Designing a minibinder against a HicA family toxin

The target is a HicA family toxin from a type II toxin-antitoxin system.

Target sequence: MPKLGPISLRVFIARMKKFGFAGPHQEGKHPYMVKETVTLTVPNPHDGEISQDLLIRLLRQAGITRAEWMNWEG

Starting binder: SERLRILYDLWYIENQIQTGIVEILARLARESGGEEAERYRELIRLVRRIFHRIAMVIADLILEEERRERERQ

Backbone model:
């Protein structure tokens, strides 16, 4: 079973689109994505990599369970 | 670290407040017609921009604190 993160910012955004998030919307340094009433600011780290801890927090805000995220792969 | 956890809590709270405001405005827009509904949708867009600016500052603080923790290890 693949471990949760770290993951590149680009890969994270692409996967969020498959969960129905629209964007990214670029207003400033950090993009945001939108699904229904949820607005998700996606931190843009200097090295382009989202840490495991940050990913956990992003998924919580997005309302995506670890199981849903991991099932995306198969 | 405790500082990073506090920053994550702040970020979560900010997002919950934004979501709640947008939910109320979206309901008002659905229950309205024409120009009134569009005014509620404009307000939703403004709320998202304002809260995104707040979230960007928090994101910078989080990323900086993460970097500091990596340097200590």
């Amino acid at each position: 079973m693949p471990k949760l993160g770290p993951i590149s910012l680009r890969v994270f955004i692409a996967r969020m689109k498959k969960f129905g998030f629209a964007g990214p919307h670029q207003e400033g340094k950090h993009p945001y994505m939108v699904k229904e009433t949820v607005t998700l600011t996606v931190p843009n780290p200097h090295d382009g990599e989202i840490s495991q801890d940050l990913l956990i927090r992003l998924l919580r805000q997005a309302g995506i369970t670890r199981a849903e995220w991991m099932n995306w792969e198969g | 670290s405790e500082r990073l956890r506090i920053l994550y809590d702040l970020w979560y709270i900010e997002n919950q407040i934004q979501t709640g405001i947008v939910e109320i405005l979206a309901r008002l827009a659905r229950e309205s017609g024409g120009e009134e509904a569009e005014r509620y949708r404009e307000l939703i867009r403004l709320v998202r921009r304002i809260f995104h600016r707040i979230a960007m500052v928090i994101a910078d603080l989080i990323l900086e604190e993460e970097r500091r923790e990596r340097e200590r290890q």

Every structure and binding outcome here is predicted from models of the target and binder together, and none is measured.

What does Tyr8Asp/Tyr12Gln/His52Tyr/Met56Leu do to the starting binder, the initial reference? Binder Tyr8 and Tyr12 rest on target Arg57 and Arg60, His52 hydrogen-bonds to target Thr41 and loop backbone, and Met56 lies along that Glu27–His30 loop. The variant ranks far lower. Asp8 forms salt bridges to both arginines, but Tyr52 loses Thr41, a possible cause.

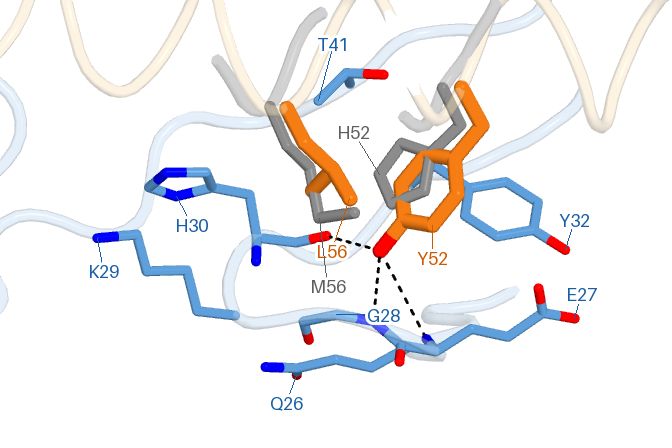
His52Tyr/Met56Leu, with old side chains gray, new ones orange, and target residues including His30, Tyr32 and Thr41 blue. Here and below, any dashes link polar atoms that lie close in one sampled model; the description keeps to bonds found in a majority of the models.

How does Tyr8Ser/Ala59Leu/Asp60Ser fare? Binder Tyr8 leans on target Arg57, Ala59 sits against target His30 and Pro43, and Asp60 pairs with target Lys29 while hydrogen-bonding to His30. Binding is predicted to weaken. Ser8 and Leu59 still make contacts, but neutral Ser60 loses the salt bridge and hydrogen bond, which may contribute.

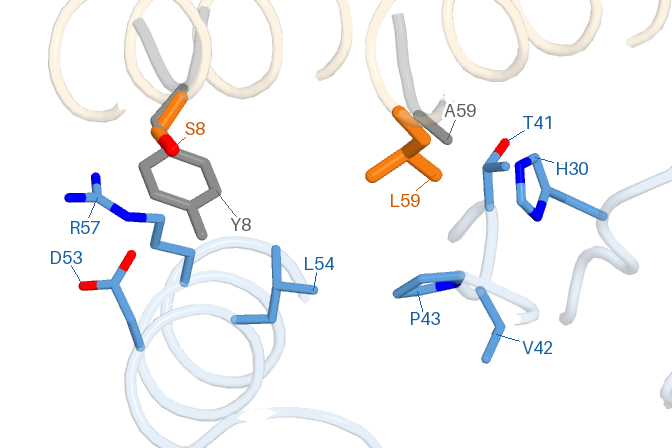
Ala59Leu/Tyr8Ser near target His30, Pro43 and Arg57.

What about Asn15Phe/Glu23Arg/Arg48Ala/Asp60Leu? Binder Asn15 and Arg48 hydrogen-bond to target Thr39, Glu23 touches target Thr37, and Asp60 holds target Lys29 and His30. The ranking is about level, and the reference stays. Those polar contacts vanish, while Phe15 settles against target Val38 and Gln61, perhaps compensating by burying nonpolar surface.

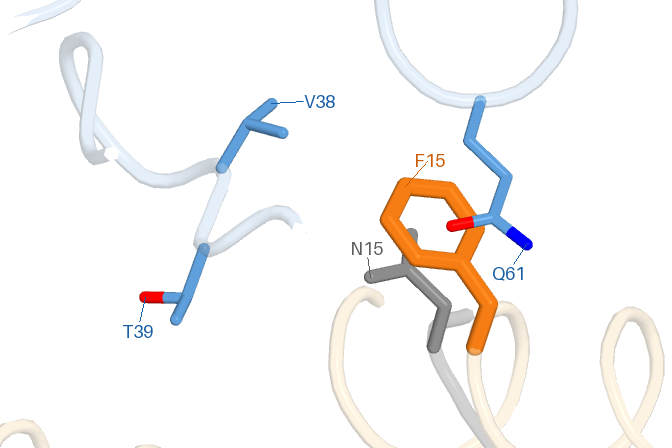
Asn15Phe beside target Val38, Thr39 and Gln61.

What follows from Tyr8Glu/Trp11His/Val22Ser/His52Glu? Binder Trp11 covers target Pro43, Leu54 and Leu58, while Tyr8, Val22 and His52 meet target Arg57, Thr37 and Thr41, respectively. This is a much poorer predicted binder. It cannot be placed reliably, so its contacts are unknown, though histidine plausibly suits the hydrophobic patch less than tryptophan.

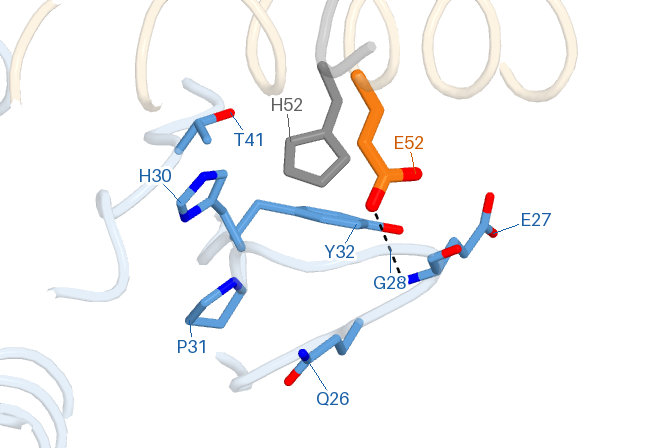
His52Glu with target His30, Tyr32 and Thr41.

Where does Trp11Phe/Tyr12Leu/Glu23Ser/Met56Glu land? Binder Trp11 occupies that patch, Tyr12 and Glu23 touch target Arg60 and Thr37, and Met56 lines the target's Glu27–His30 loop. It ranks higher and becomes the reference, carrying all these changes forward. Phe11 keeps the patch covered, its backbone hydrogen-bonding to target Gln61, and Leu12 still meets target Arg60. Glu56 hydrogen-bonds to the backbone of target Lys29 and His30. A carboxylate probably suits those backbone amides better than methionine, though no change is tested alone.

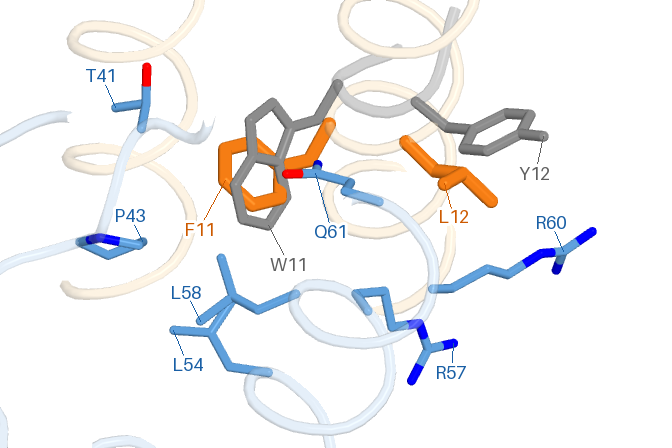
Trp11Phe/Tyr12Leu among target Pro43, Leu54, Leu58, Arg60 and Gln61.

How does Ser23His/Asp60Trp/Glu66Met compare? Binder Ser23 grazes target Thr37, Asp60 bonds to target Lys29 and His30, and Glu66 hydrogen-bonds to target Ser51. Predicted binding weakens sharply. The replacements only skim the surface, and binder Tyr8 and Phe11 slip off target Leu54, suggesting that the lost polar bonds help seat the helices.

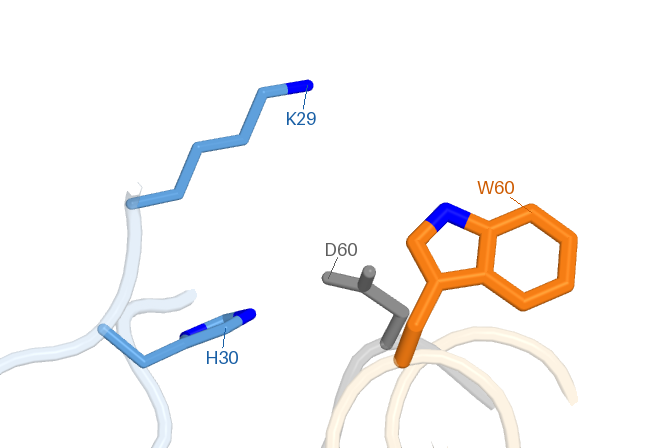
Asp60Trp beside target Lys29 and His30.

What happens with Ala55Glu/Leu63Tyr/Glu66Thr? Along the binder's second helix, Ala55 faces target Thr41, Leu63 covers target Pro43 and Pro45, and Glu66 reaches target Ser51. The design ranks far lower. Its placement is uncertain, but larger side chains at 55 and 63 may crowd a close fit.

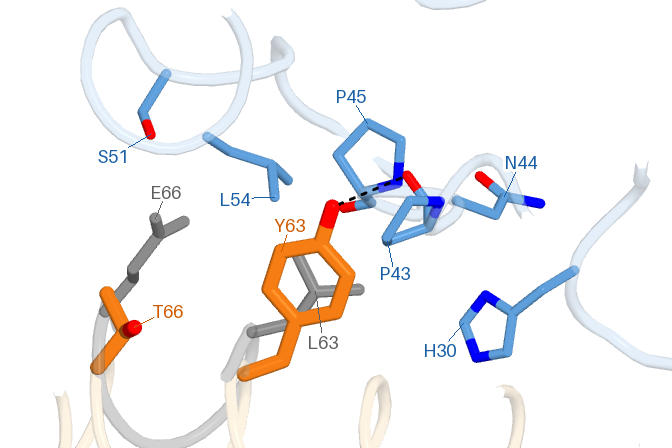
Leu63Tyr/Glu66Thr with target Pro43, Pro45 and Ser51.

And Tyr8Ser/Arg48Val/Glu56Leu/Asp60Glu? Binder Tyr8 now spans target Asp53, Leu54 and Arg57, Arg48 bonds to target Glu36 and Thr39, and Glu56 and Asp60 grip target Lys29 and His30. Binding is predicted to weaken greatly. No dependable complex emerges, perhaps because several separate footholds are disturbed together.

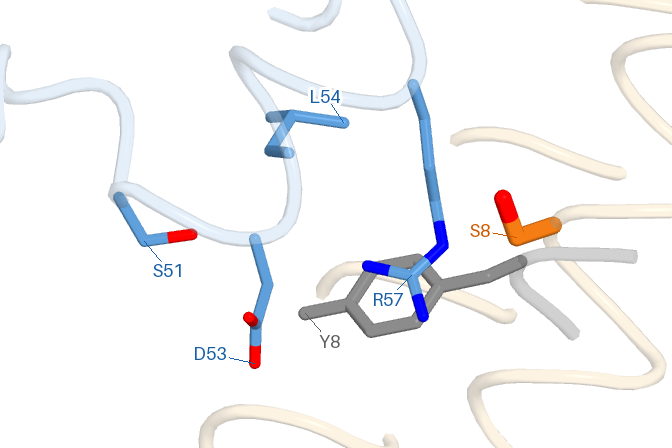
Tyr8Ser with target Asp53, Leu54 and Arg57.

What does Glu14Tyr/Asp60Leu/Leu63Glu bring? Binder Glu14 brushes target Gln61, Asp60 pairs with target Lys29, and Leu63 lies over target Pro43 and Pro45. The result is a far poorer predicted binder. Tyr14 finds no lasting partner, Leu60 cannot form the salt bridge, and Glu63 trades the prolines for hydrogen bonds to target His30 and Asn44, apparently too little compensation.

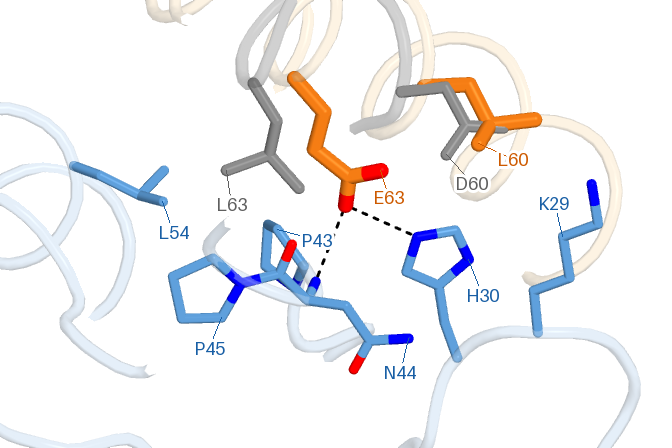
Leu63Glu/Asp60Leu near target Lys29, His30, Pro43 and Asn44.

How does Phe11Lys/Asp60Tyr/Leu63Asn/Glu66Tyr do? Binder Phe11 and Leu63 cover the target's leucines and prolines, while Asp60 and Glu66 bond to target Lys29 and Ser51. It ranks much lower. The binding arrangement is unresolved, but burying charged lysine and polar asparagine against nonpolar surface is likely costly.

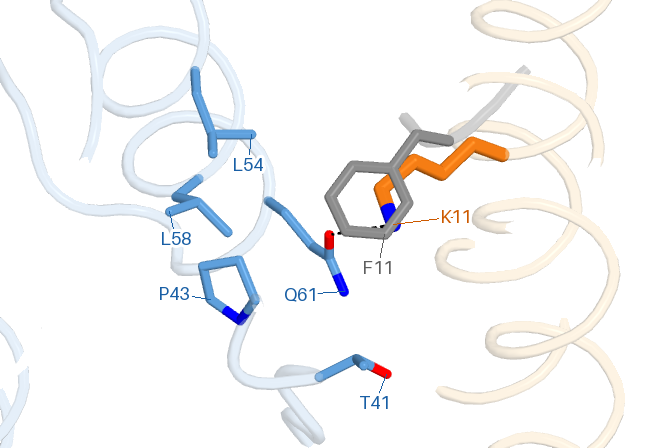
Phe11Lys with target Pro43, Leu54 and Leu58.

What comes of Phe11His/Arg48Trp/His52Gln/Asp60Arg? Binder Phe11 fills the hydrophobic patch, and Arg48, His52 and Asp60 bond to target Thr39, Thr41 and Lys29, respectively. Much weaker binding is predicted. Without a trustworthy placement, a more polar ring at 11 and repulsion from target Lys29 remain guesses at the cause.

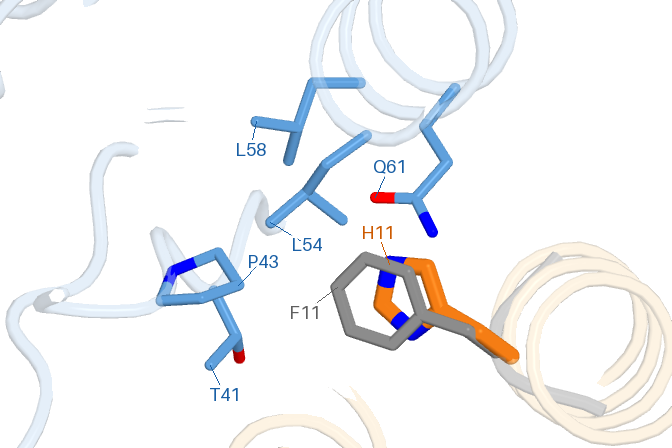
Phe11His, overlaid on the reference's pose, with target Pro43, Leu54 and Leu58.

Where does Val22Leu/His52Ile/Asp60Arg stand? Binder Val22 touches target Thr37, His52 hydrogen-bonds to target Thr41 and the His30 backbone, and Asp60 pairs with target Lys29. It ranks lower. Leu22 keeps its contact, and Ile52 rests against target Tyr32 and Thr39, but its side chain cannot hydrogen-bond. That loss and the missing salt bridge are likely contributors.

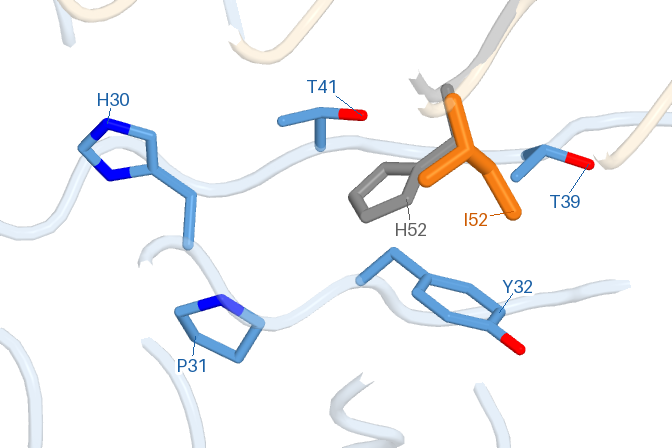
His52Ile among target His30, Tyr32, Thr39 and Thr41.

What is the effect of Asn15Ser/Gln18Asn/Glu36Ala? Binder Asn15 and Gln18 hydrogen-bond to target Thr39, while the binder's Glu36 has no stable target contact. The changes are predicted to strengthen binding and are kept in a new reference. Ser15 and Asn18 give up those bonds, but binder Arg48 gains one to the backbone of target Val38, and Ser23 settles against target Thr37. Shorter side chains may let this strand fit more closely. Ala36 remains out of contact, so any part it plays is unexplained.

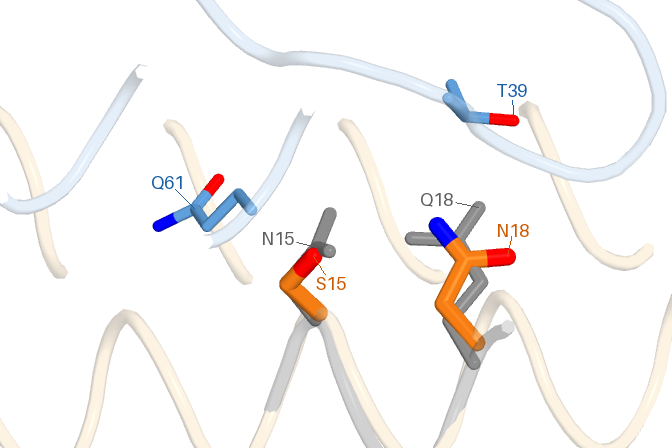
Asn15Ser/Gln18Asn beside target Thr39 and Gln61.

What about Val22Gln/Ala59His/Leu63Asn/Glu66Leu? Binder Val22 meets target Thr37, Ala59 and Leu63 share target Pro43, and Glu66 bonds to target Ser51. This variant ranks far below the reference. Its position is unclear, though histidine may be too bulky at 59 and asparagine too polar at 63.

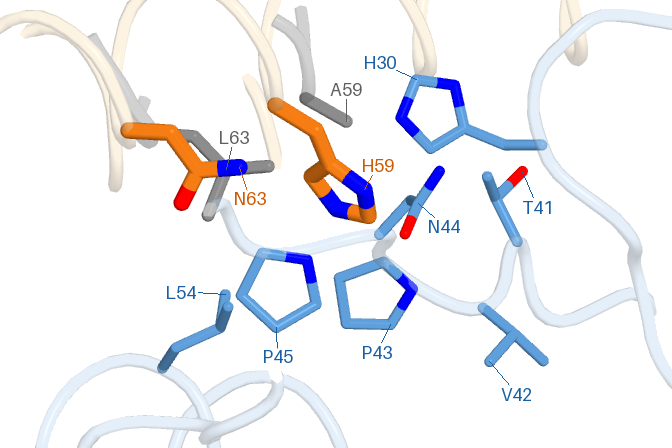
Ala59His/Leu63Asn with target His30, Pro43 and Pro45.

How does Phe11Glu/Asn18His/Thr19Leu/Glu56Tyr turn out? Binder Phe11 covers the hydrophobic patch, Asn18 and Thr19 lie by target Thr39 and Thr37, and Glu56 bonds to the target's loop backbone. Predicted binding is far weaker. Glu11 leaves the patch to pair with target Arg57, and Tyr56 keeps the bond to target Lys29 but not His30. Uncovering the patch probably outweighs the new salt bridge.

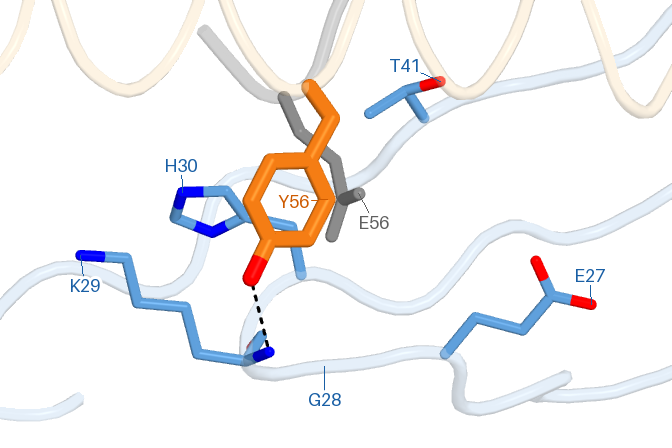
Glu56Tyr along target Gly28, Lys29 and His30.

And Leu12Asp/Ser15Gln/Asn18Ser/Arg70Lys? Binder Leu12, Ser15 and Asn18 sit by target Arg60, Gln61 and Thr39, and Arg70 pairs with target Asp47. Predicted binding is essentially unchanged, so the reference holds. Asp12 forms a salt bridge with target Arg57 and Gln15 bonds to the backbone of target Thr39, while Lys70 loses its partner. Gains and losses may cancel.

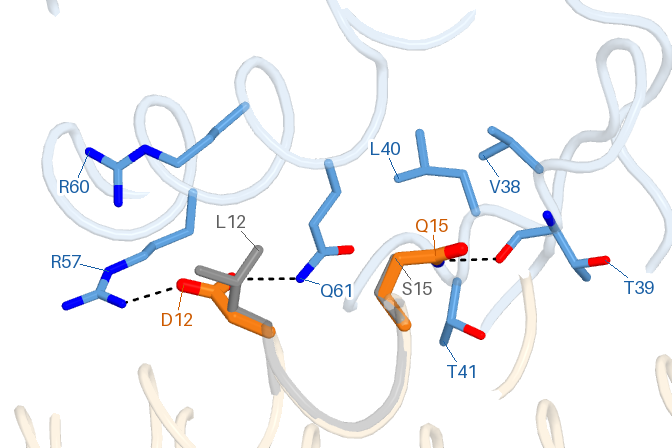
Leu12Asp/Ser15Gln near target Thr39, Arg57, Arg60 and Gln61.

What does Val22Ser/Ser23Tyr/Asp60Tyr do? Binder Val22 and Ser23 contact target Thr37, and Asp60 holds target Lys29 and His30. It makes a much poorer predicted binder. Tyr60 merely grazes His30, Tyr23 lacks serine's hydrogen bond to Thr37, and binder Arg48 loses its bonds to target backbone, suggesting that both regions loosen.

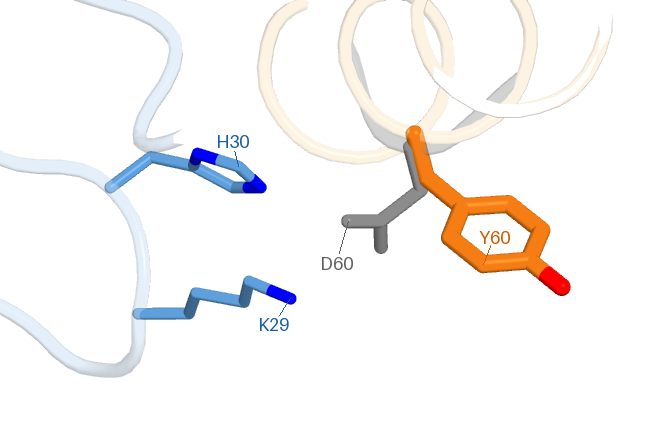
Asp60Tyr beside target Lys29 and His30.

What if Leu12Tyr/Ser15Asn/Asn18Gln/Glu56Met restores these starting residues? Binder Leu12, Ser15 and Asn18 adjoin target Arg60, Gln61 and Thr39, and Glu56 bonds to the target's loop backbone. The design ranks lower. Asn15 and Gln18 regain their hydrogen bonds to Thr39, but Met56 only rests on the loop, and binder Arg48 loses target Val38. The backbone bonds from 56 and 48 may be worth more.

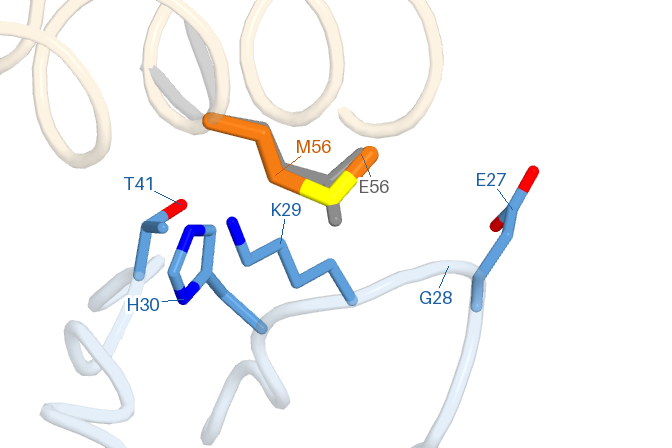
Glu56Met along target Glu27, Gly28, Lys29 and His30.

How does Val22Leu/Glu56Val/Asp60Pro/Glu66Leu fare? Binder Val22 touches target Thr37, Glu56 and Asp60 hold target Lys29 and His30, and Glu66 bonds to target Ser51. This round is predicted to weaken binding greatly. Leu22 keeps its contact, but the acids' polar bonds all disappear, a likely cause, and proline may also distort the helix.

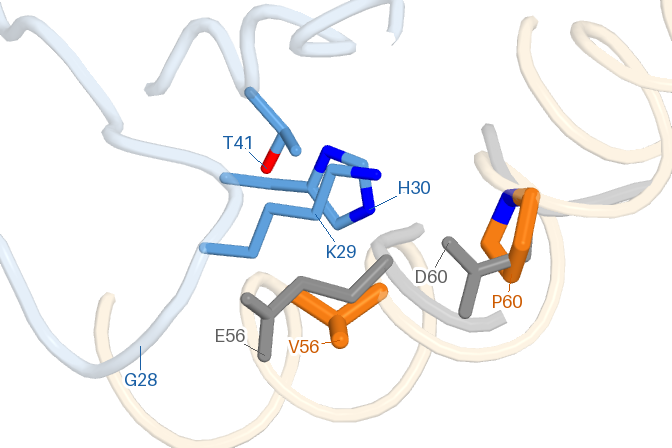
Glu56Val/Asp60Pro near target Lys29, His30 and Thr41.

The best design overall carries Trp11Phe/Tyr12Leu/Asn15Ser/Gln18Asn/Glu23Ser/Glu36Ala/Met56Glu. It ranks far higher than the start, and its interface is modeled with confidence.

Final binder: SERLRILYDLFLIESQINTGIVSILARLARESGGEAAERYRELIRLVRRIFHRIAEVIADLILEEERRERERQ

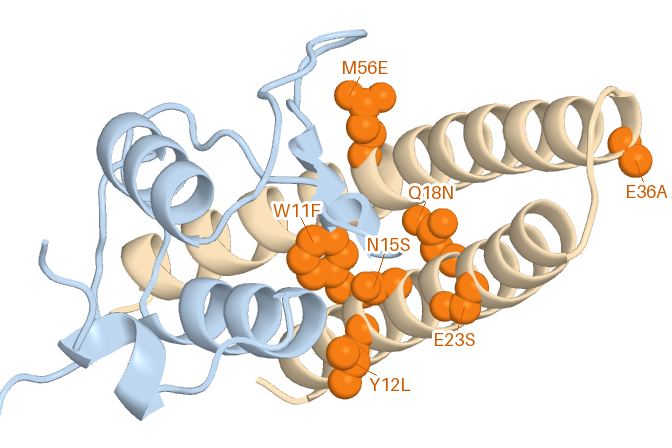
The final complex, with the target pale blue, the binder pale orange, and side chains that differ from the start as orange spheres.

What does this target want from a binder? Because changes always come in groups, each position's role is an inference. The predictions favor a nonpolar core, with binder Phe11 over target Pro43, Leu54 and Leu58, Tyr8 alongside, Leu63 on the target's prolines, and small alanines at 55 and 59. Around it they favor specific polar bonds: binder His52 to target Thr41 and the His30 backbone, Glu56 and Asp60 to target Lys29 and His30, Arg48 to the backbone of target Glu36 and Val38, and Glu66 to target Ser51.

Binder positions 12, 15 and 18 appear more permissive, with short polar residues at 15 and 18 in the best design. The predictions disfavor polar or charged side chains at 11 and 63, bulk at 55 and 59, and replacing His52 or Glu66. Designs without Asp60 also rank lower, except in the round that adds Phe15. A new salt bridge elsewhere seems a poor trade for these central contacts.